# Changing a nanobody against a bacterial virulence protein

The target, a bacterial virulence protein: MHEEPLPPSNIVLYQTEKGNVTVSVIFEDKTFWLTQKAMAELFNTTPQNITIHLKNIFESEELEERATCKDFLQVQKEGSRTVQRNTAFYKLDAIIAVGYRVNSKQATAFRKWATQTLKEYIIKGFVLNDDMLKNGRR

The starting nanobody, numbered sequentially rather than by an antibody scheme: EVQLVESGGGLVQPGGSLRLSCVGSGRTIDNMSVGWYRQAPGQEPEFLARINRSDQPNYADSVKGRFTISRDLAKSTVYLQMDYLKPEDTAVYYCNAQSKLYGIDAWGQGTQVTVSS

Predicted complex (target, then binder):
Amino acid sequence: MHEEPLPPSNIVLYQTEKGNVTVSVIFEDKTFWLTQKAMAELFNTTPQNITIHLKNIFESEELEERATCKDFLQVQKEGSRTVQRNTAFYKLDAIIAVGYRVNSKQATAFRKWATQTLKEYIIKGFVLNDDMLKNGRR
Amino acid sequence: EVQLVESGGGLVQPGGSLRLSCVGSGRTIDNMSVGWYRQAPGQEPEFLARINRSDQPNYADSVKGRFTISRDLAKSTVYLQMDYLKPEDTAVYYCNAQSKLYGIDAWGQGTQVTVSS
Repeated sequence: MHEEPLPPSNIVLYQTEKGNVTVSVIFEDKTFWLTQKAMAELFNTTPQNITIHLKNIFESEELEERATCKDFLQVQKEGSRTVQRNTAFYKLDAIIAVGYRVNSKQATAFRKWATQTLKEYIIKGFVLNDDMLKNGRR
Repeated sequence: EVQLVESGGGLVQPGGSLRLSCVGSGRTIDNMSVGWYRQAPGQEPEFLARINRSDQPNYADSVKGRFTISRDLAKSTVYLQMDYLKPEDTAVYYCNAQSKLYGIDAWGQGTQVTVSS
């Protein structure tokens, strides 16, 4: 029973004068997974701040830790050597919950996008359902 | 904070079986990586098995096929099933629980396993 390392995909978030800002994402179990480091980069904050928010999320029971955190085997460089280590990844539910807690411009932009997206989905679903009911009369 | 308690040790004849249990107090170990180690007198501690938070087990080559680690969430207990025991398995067995998120790296007091005729 051996598990091979899962390589993450790097997604470019934005470009600066010093280069692109990217995050490591794993797509598994029909959802996205990020490390604490990747969440810190996404929301432009520190990994320590992400840790604080994750603890609060789990202690308040907003999310269940077992349901939202998974270890993936990753290839890492430690000095001149390459090693394999299990690294904690958090699924989309936790990423969203953290985004609503972080105080940064990037997290604010994320919340605005998420709120607009959710509103459009809810409204589109209502309009589509109403159209189907009216058209079904005829 | 978590305090670990191992149980299930004892005297068993060669070829026999034992099941060790590890439970936590103060905080459940359900969300932790839990491992089993053993140490015989005058020797370095030896890693045996570990079950991660996703219930994926990992075993040392020396015990693969004979030992099985498992987690029972209903009882908040981690087990080490030990089969086909040999005199070389005689040691104190320790449970270790780790959570990087909470900064936990806890050890129990150990339980004695003795395999002899």

All structures and effects on binding described here were computed predictions, not laboratory measurements.

## Asn52His + Asp55Ser + Tyr102Pro

With Asn52His + Asp55Ser + Tyr102Pro in place, predicted engagement of the target was far worse than with the starting design, which remained the running best. The binder's Tyr102, in CDR3, had rested against target Lys55 and Glu59. In CDR2, Asp55 had formed a salt bridge with target Arg66, and Asn52 had grazed target Asp71. The variant could not be placed reliably, perhaps because it gave up an aromatic ring and a charge pair together.

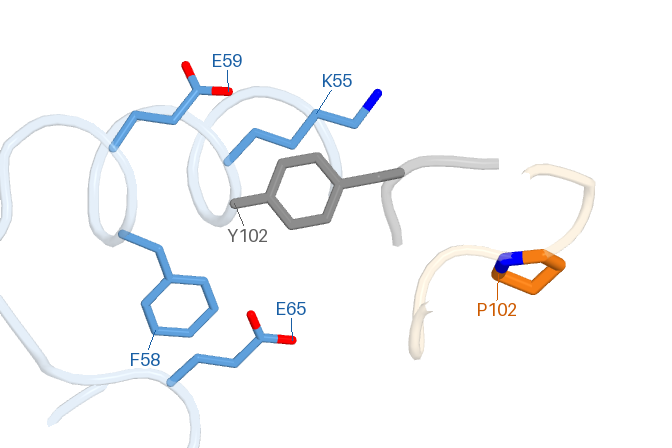
Tyr102Pro, laid onto the earlier design's pose, with the old side chain gray, the new one orange, and target Lys55, Phe58, Glu59 and Glu65 blue. Throughout, dashed lines are the polar contacts of just the one model drawn; the text goes by what most predictions agree on, which may be fewer bonds.

## Asn52Thr + Asn58Thr + Tyr102Trp

Asn52Thr + Asn58Thr + Tyr102Trp appeared beneficial to predicted binding and became the running best. Trp102 kept the contacts with target Lys55 and Glu59, reached Phe58 and hydrogen-bonded to Glu65. The binder's Thr52 only brushed the target, Thr58 made no lasting contact, and Arg53 gained packing against target Cys69. Tryptophan's broad ring and NH donor offered a plausible explanation, although that change was not tested alone.

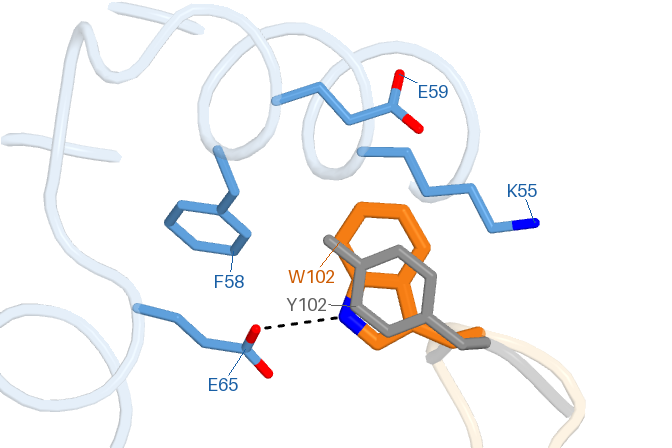
Tyr102Trp beside target Lys55, Phe58, Glu59 and Glu65.

## Thr52Asn + Gln56Ile

Once the binder acquired Thr52Asn + Gln56Ile, the complex was expected to be about as stable as before, and the changes were not kept. Asn52 skimmed target Asp71 and Asn86 much as threonine had, while Ile56 lost glutamine's faint contact with the same residues. Neither CDR2 position seemed to contribute much at this stage.

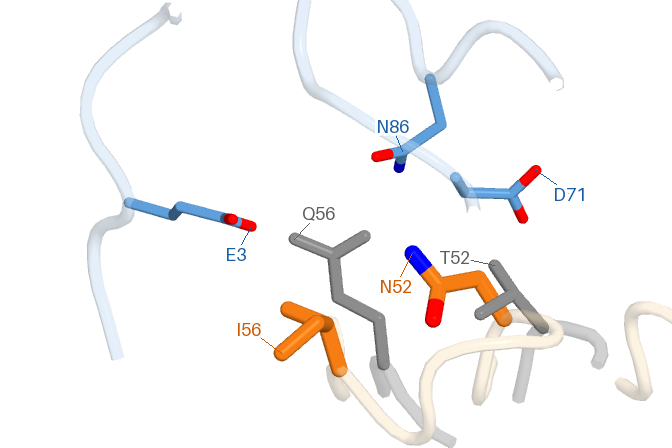
Thr52Asn + Gln56Ile with target Glu3, Asp71 and Asn86.

## Asp30Glu + Asn31Asp + Thr52His

With Asp30Glu + Asn31Asp + Thr52His, the target was predicted to be engaged worse than by the running best. In CDR1, Glu30 preserved a backbone hydrogen bond to target Arg66. Asp31, however, lost asparagine's bond to that residue's backbone and put a negative charge beside target Glu65, a likely source of repulsion. His52 lay against target Asn86, while the binder's Arg53 left target Cys69 and its Ser54 lost a bond to the backbone of target Asp71.

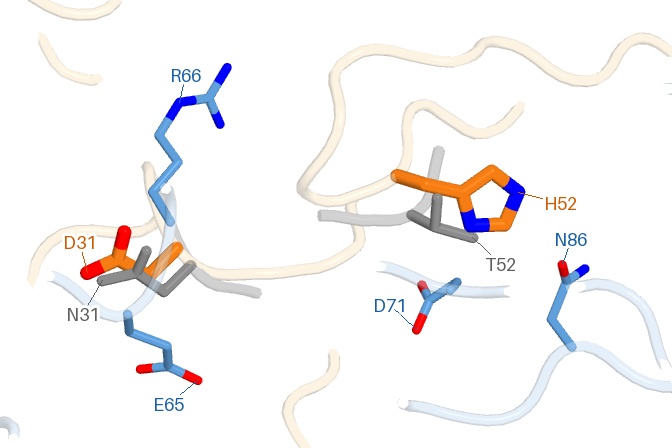
Asn31Asp + Thr52His with target Glu65, Arg66, Asp71 and Asn86.

## Asp30Asn + Trp102His

Asp30Asn + Trp102His improved computed binding and was carried forward. Asn30 retained the backbone bond to target Arg66. His102 still hydrogen-bonded to target Glu65 but gave up the packing against Lys55, Phe58 and Glu59. Elsewhere, the binder's Phe47 met target Gln84, and its Arg50 bonded to Gln84 and leaned on target Leu73. These gains on the target's strands may have outweighed the loss on its helix.

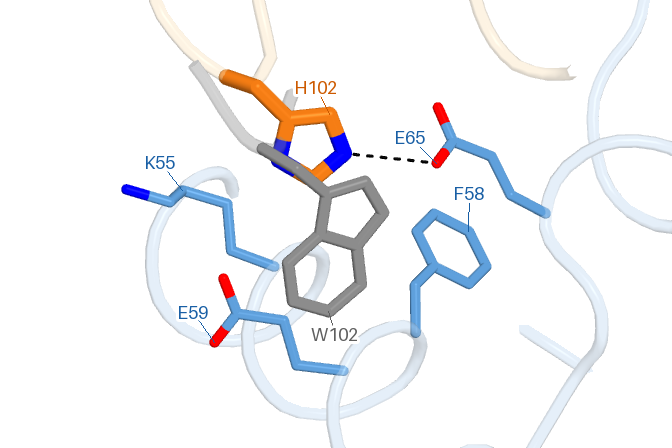
Trp102His beside target Lys55, Phe58, Glu59 and Glu65.

## Gln56Ile + Lys100Pro + His102Trp

After Gln56Ile + Lys100Pro + His102Trp, the modelled complex was less stable than the running best. Trp102 recovered its packing against target Lys55, Phe58 and Glu59, and Pro100 just reached target Asn86. However, Ile56 lost light contacts with target Asp71, Phe72 and Leu73, and the binder's Arg53 no longer touched or bonded to target Tyr90. The restored packing apparently did not compensate.

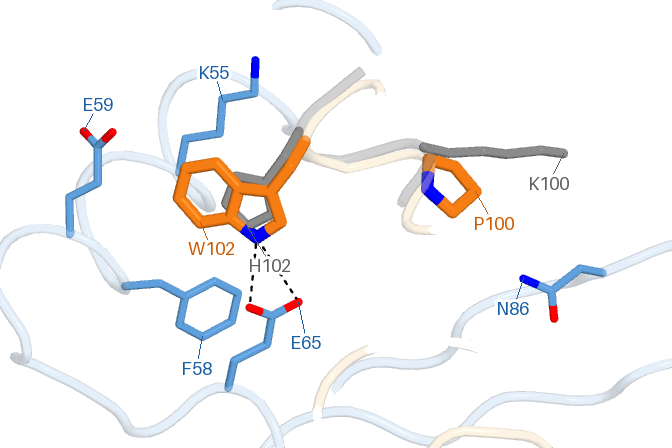
His102Trp + Lys100Pro with target Lys55, Phe58, Glu59, Glu65 and Asn86.

## Arg53Lys + Pro57Ile

With Arg53Lys + Pro57Ile in place, predicted engagement fell far below the running best. The binder's Arg53 had formed salt bridges with target Glu65 and Asp71 and a hydrogen bond with Tyr90. Lysine kept the Glu65 bridge but lost Asp71 and Tyr90, and binder contacts with target Leu73, Val75 and Gln84 were also lost. Position 57 had no lasting contact in either form. A lysine amine probably could not span the partners reached by arginine's wide, flat guanidinium group.

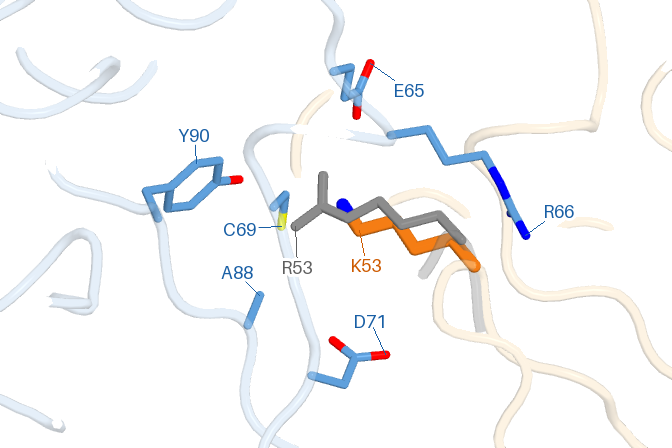
Arg53Lys among target Glu65, Arg66, Cys69, Asp71 and Tyr90.

## Met32Leu + Thr58Ser + Lys100Pro + His102Trp

Met32Leu + Thr58Ser + Lys100Pro + His102Trp appeared favorable for predicted binding and became the running best. Ser58 traded threonine's contact with target Val75 for packing against target Leu73 and a hydrogen bond to its backbone. Trp102 again covered target Lys55, Phe58 and Glu59, while Leu32 and Pro100 made no persistent contact.

Lys100Pro + His102Trp had fared worse in the company of Gln56Ile. The difference therefore lay in keeping Gln56, adding Leu32 or Ser58, or some combination of these.

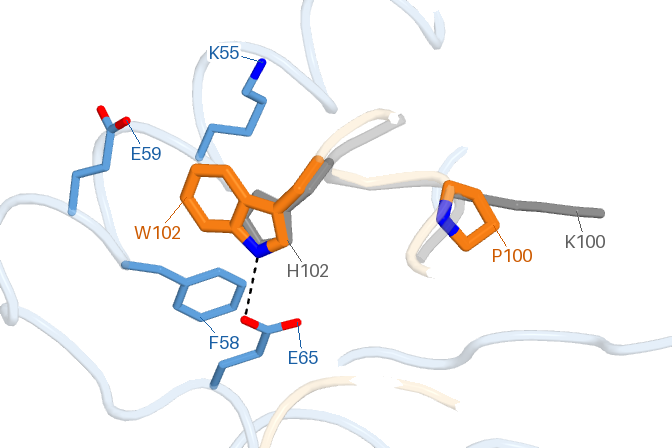
His102Trp + Lys100Pro with target Lys55, Phe58, Glu59 and Glu65.

## Ser54Ala + Leu101Ser

Once the binder carried Ser54Ala + Leu101Ser, the complex was expected to be far less stable than the running best, and no dependable binding geometry emerged. The binder's Ser54 had hydrogen-bonded to the backbone of target Asp71, and Leu101 had nestled among target Thr51, Leu54, Lys55 and Phe58. Alanine has no hydroxyl and serine offers little nonpolar surface, so either loss could have been responsible.

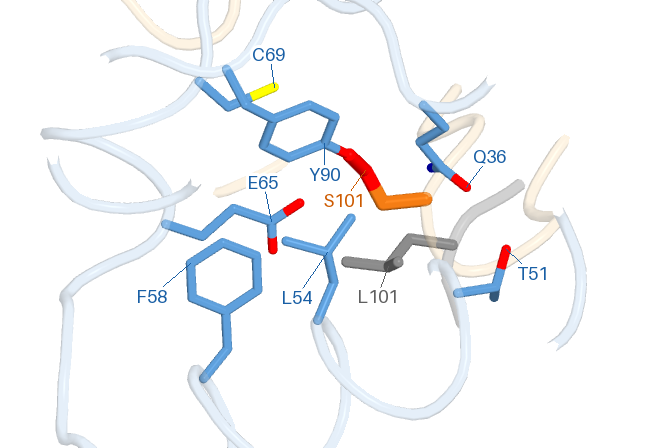
Leu101Ser with target residues including Thr51, Leu54, Phe58 and Tyr90.

## Asn31Leu + Thr52Tyr

With Asn31Leu + Thr52Tyr, the target was predicted to be engaged far worse than by the running best. Leu31 lay against target Arg66 instead of Glu65. Thr52 had by now settled against target Asp71 and Leu73, whereas tyrosine left Leu73 and hydrogen-bonded to Asn86. In the binder's framework, Tyr37 lost its bond to target Gln84, and Phe47 left target Val75 and Thr82. The new bond may have come at the cost of the wider fit.

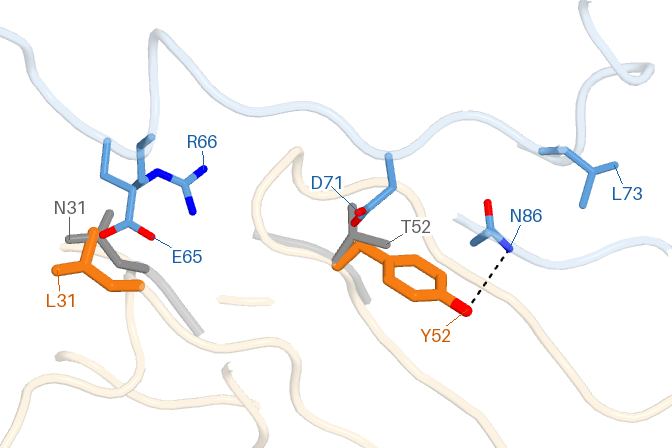
Thr52Tyr + Asn31Leu with target Glu65, Arg66, Asp71, Leu73 and Asn86.

## Arg53His + Ser54Gly + Tyr59Gly

Arg53His + Ser54Gly + Tyr59Gly appeared strongly detrimental to computed binding. His53 held on to target Arg66 and Cys69 but lost Glu65, Asp71 and Tyr90, as might be expected of a shorter, mostly neutral side chain. Gly54 lost the bond to the target's backbone, and the same framework contacts disappeared as in the preceding variant. Position 59 had no regular target partner before or after.

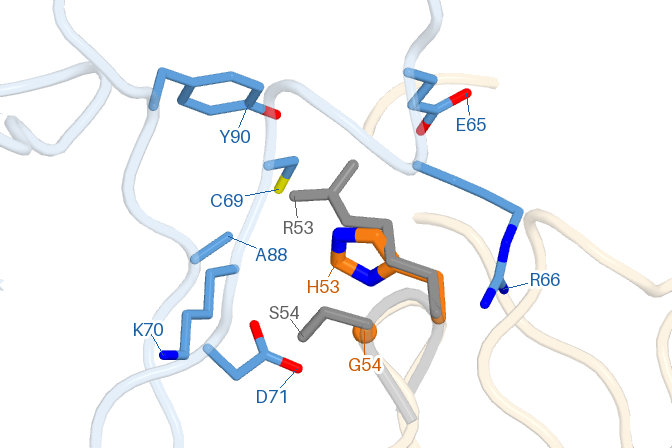
Arg53His + Ser54Gly among target Glu65, Arg66, Cys69, Asp71 and Tyr90.

## Ser54Leu + Tyr59Trp

After Ser54Leu + Tyr59Trp, the complex was predicted to be much less stable than the running best, and the binder could not be positioned with confidence. Leucine removed the hydroxyl that had bonded to the backbone of target Asp71 and may also have crowded that strand. The binder's Tyr59 had made no sustained contact, but an indirect effect of tryptophan remained possible.

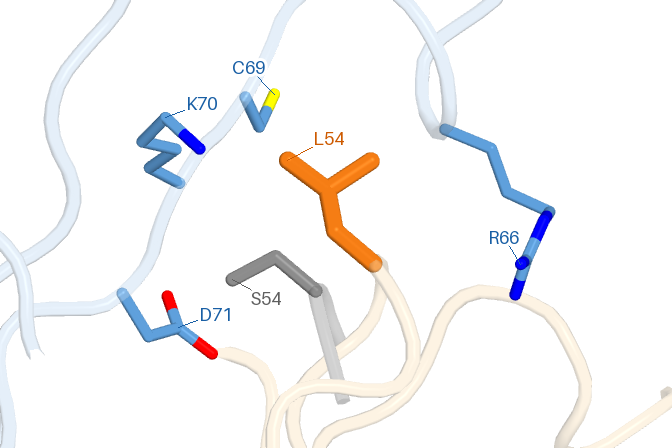
Ser54Leu beside target Arg66, Cys69, Lys70 and Asp71.

## Asn31Ala + Asp55Leu + Ser58Met + Tyr59Trp

With Asn31Ala + Asp55Leu + Ser58Met + Tyr59Trp in place, modelled engagement was worse than for the running best. Ala31 still touched target Glu65 and Trp59 found no partner, but Leu55 forfeited the salt bridge to target Arg66. Met58 stretched along target Leu73, Gln74 and Val75 without serine's hydrogen bond. The binder's Asn30, Phe47 and Arg53 also lost contacts. Added nonpolar surface seemed a poor exchange for matched polar interactions.

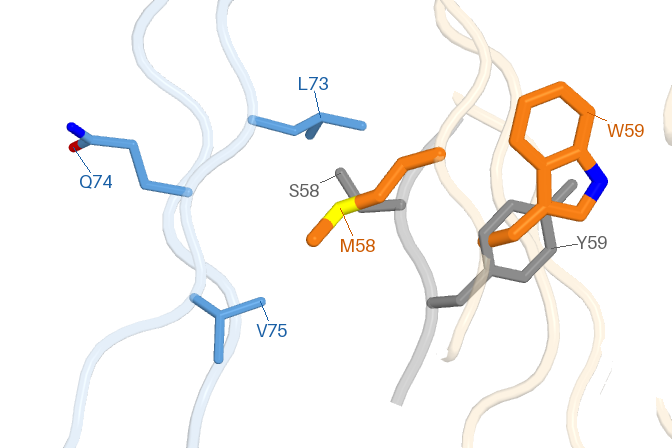
Ser58Met + Tyr59Trp with target Leu73, Gln74 and Val75.

## Thr52Phe + Ser54Gly + Gln56Gly

Thr52Phe + Ser54Gly + Gln56Gly was highly unfavorable for predicted binding and gave no trustworthy arrangement of the complex. The replaced binder residues had all lain along the target strand from Asp71 to Leu73. Phenylalanine's bulk, the missing serine hydroxyl or a loop loosened by glycines could each have disturbed that fit.

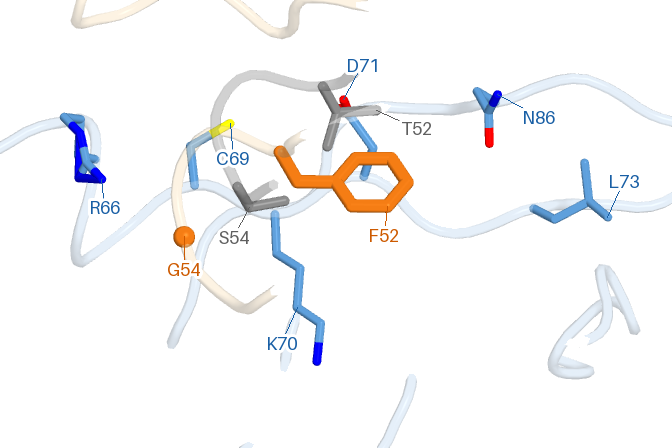
Thr52Phe + Ser54Gly with target residues including Lys70, Asp71, Leu73 and Asn86.

## Asn30Ser + Asp55Gln + Tyr59Trp + Trp102Tyr

Once the binder acquired Asn30Ser + Asp55Gln + Tyr59Trp + Trp102Tyr, the complex was expected to be far less stable than the running best. Target Arg66 lost its salt bridge with binder position 55 and its backbone hydrogen bonds with positions 30 and 53. It gained a bond from the binder's Asn31 and escaped the like charge of the binder's Arg71, but that was seemingly too little. Tyr102 lacked tryptophan's contact with target Phe58 and its bond to Glu65, while Trp59 stayed out of contact.

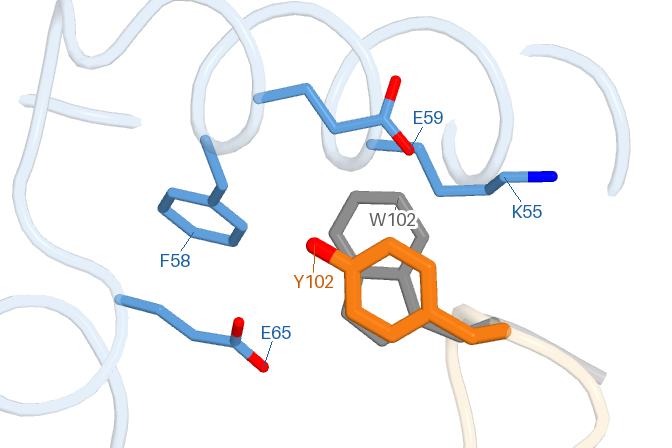
Trp102Tyr beside target Lys55, Phe58, Glu59 and Glu65.

## Thr52Asn + Gln56Ile in a later background

With Thr52Asn + Gln56Ile in place, predicted engagement was this time far worse than for the running best. Asn52 merely grazed target Asp71 and Asn86, Ile56 grazed target Glu3, and framework contacts with target Val75, Thr82 and Gln84 were lost. The same changes had been neutral when Thr52 hardly reached the target. Here it had been seated against Asp71 and Leu73, so there was probably more to lose.

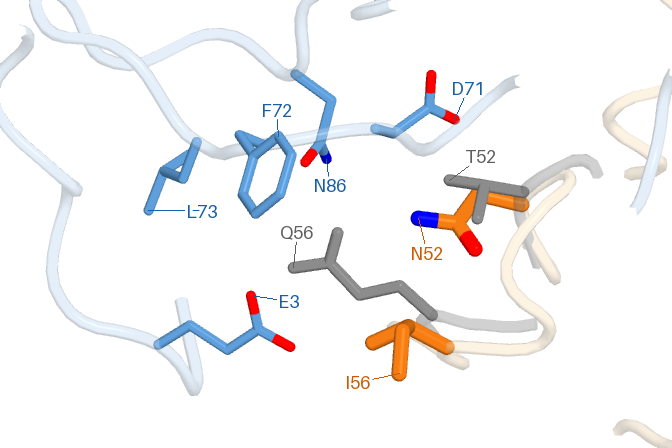
Thr52Asn + Gln56Ile with target Glu3, Asp71, Phe72, Leu73 and Asn86.

## Ser58Thr + Leu101Phe

Ser58Thr + Leu101Phe appeared very damaging to modelled binding. Phe101 kept leucine's partners and added a backbone hydrogen bond to target Lys55, so its contacts did not explain the drop. Thr58 lost its hold on target Leu73, and the binder's Tyr37 and Phe47 again lost contacts. Threonine had served in earlier running bests, so any cost it carried may have depended on the surrounding sequence.

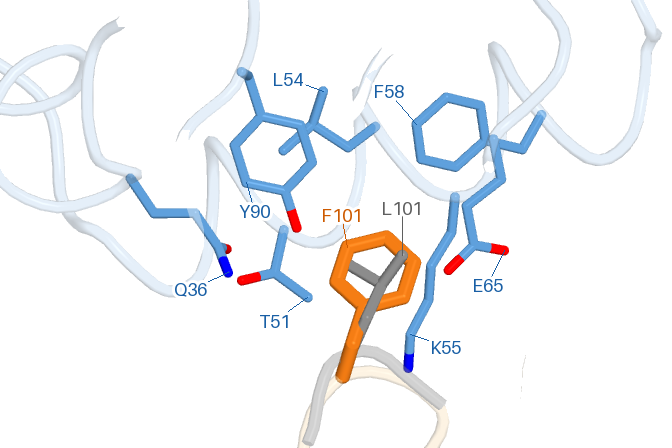
Leu101Phe with target residues including Thr51, Leu54, Lys55 and Phe58.

## Gln56Leu + Tyr59Val + Trp102Arg

After Gln56Leu + Tyr59Val + Trp102Arg, the computed complex was less stable than the running best. Arg102 formed a salt bridge with target Glu65 but abandoned Lys55, Phe58 and Glu59. Leu56 met target Phe72, the binder's Ser54 gained a bond to target Asp71, and Val59 had no lasting contact. The charge pair may not have repaid the lost ring, although the other changes could have contributed.

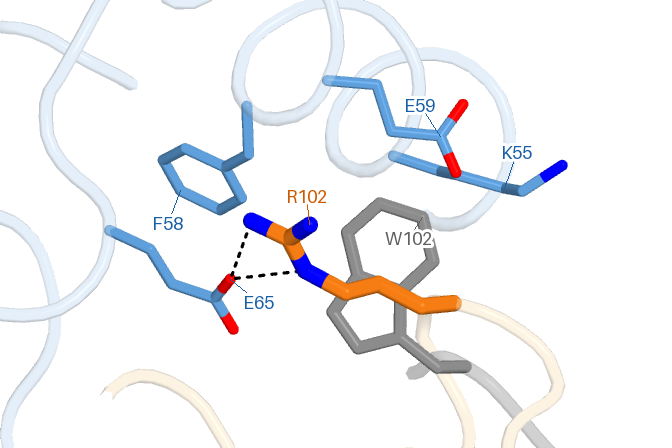
Trp102Arg beside target Lys55, Phe58, Glu59 and Glu65.

## The overall best: Asp30Asn + Met32Leu + Asn52Thr + Asn58Ser + Lys100Pro + Tyr102Trp

This design was predicted to bind far better than the starting nanobody, with moderate confidence in its modelled interface.

Its sequence: EVQLVESGGGLVQPGGSLRLSCVGSGRTINNLSVGWYRQAPGQEPEFLARITRSDQPSYADSVKGRFTISRDLAKSTVYLQMDYLKPEDTAVYYCNAQSPLWGIDAWGQGTQVTVSS

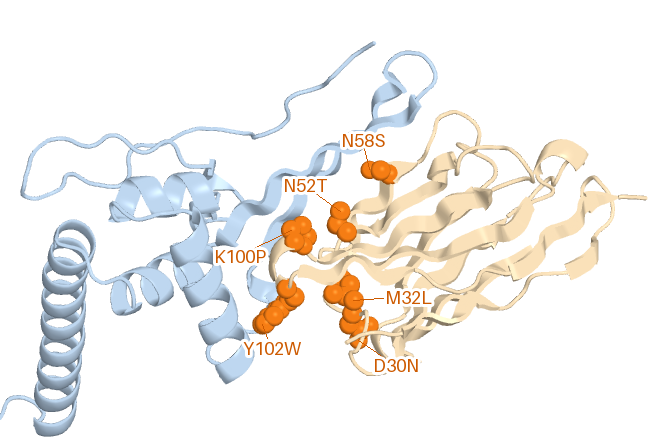
The final complex, with the target pale blue, the binder pale orange and the side chains that differ from the start as orange spheres.

## What this target wants from a binder

The predictions favored a CDR2 built around Arg53, which reached target Glu65, Asp71 and Tyr90, with an acidic Asp55 facing target Arg66. They also favored small hydroxyl-bearing residues, Thr52, Ser54 and Ser58, along the target strand from Asp71 to Leu73. That arrangement went with support from the binder's Tyr37, Phe47 and Arg50 around target Gln84.

In CDR3, the preferred residues were a nonpolar Leu101 against the target helix and, at position 102, a ring that hydrogen-bonded to target Glu65. Histidine and tryptophan both did so, and tryptophan also covered target Phe58. In CDR1, neutral Asn30 and Asn31 sat beside target Arg66 and Glu65.

The predictions argued against replacing Arg53, Ser54, Asp55 or Leu101, and against a ring at binder position 52, a negative charge at 31 or proline at 102. Because every variant combined several changes, these preferences remained inferences from recurring patterns.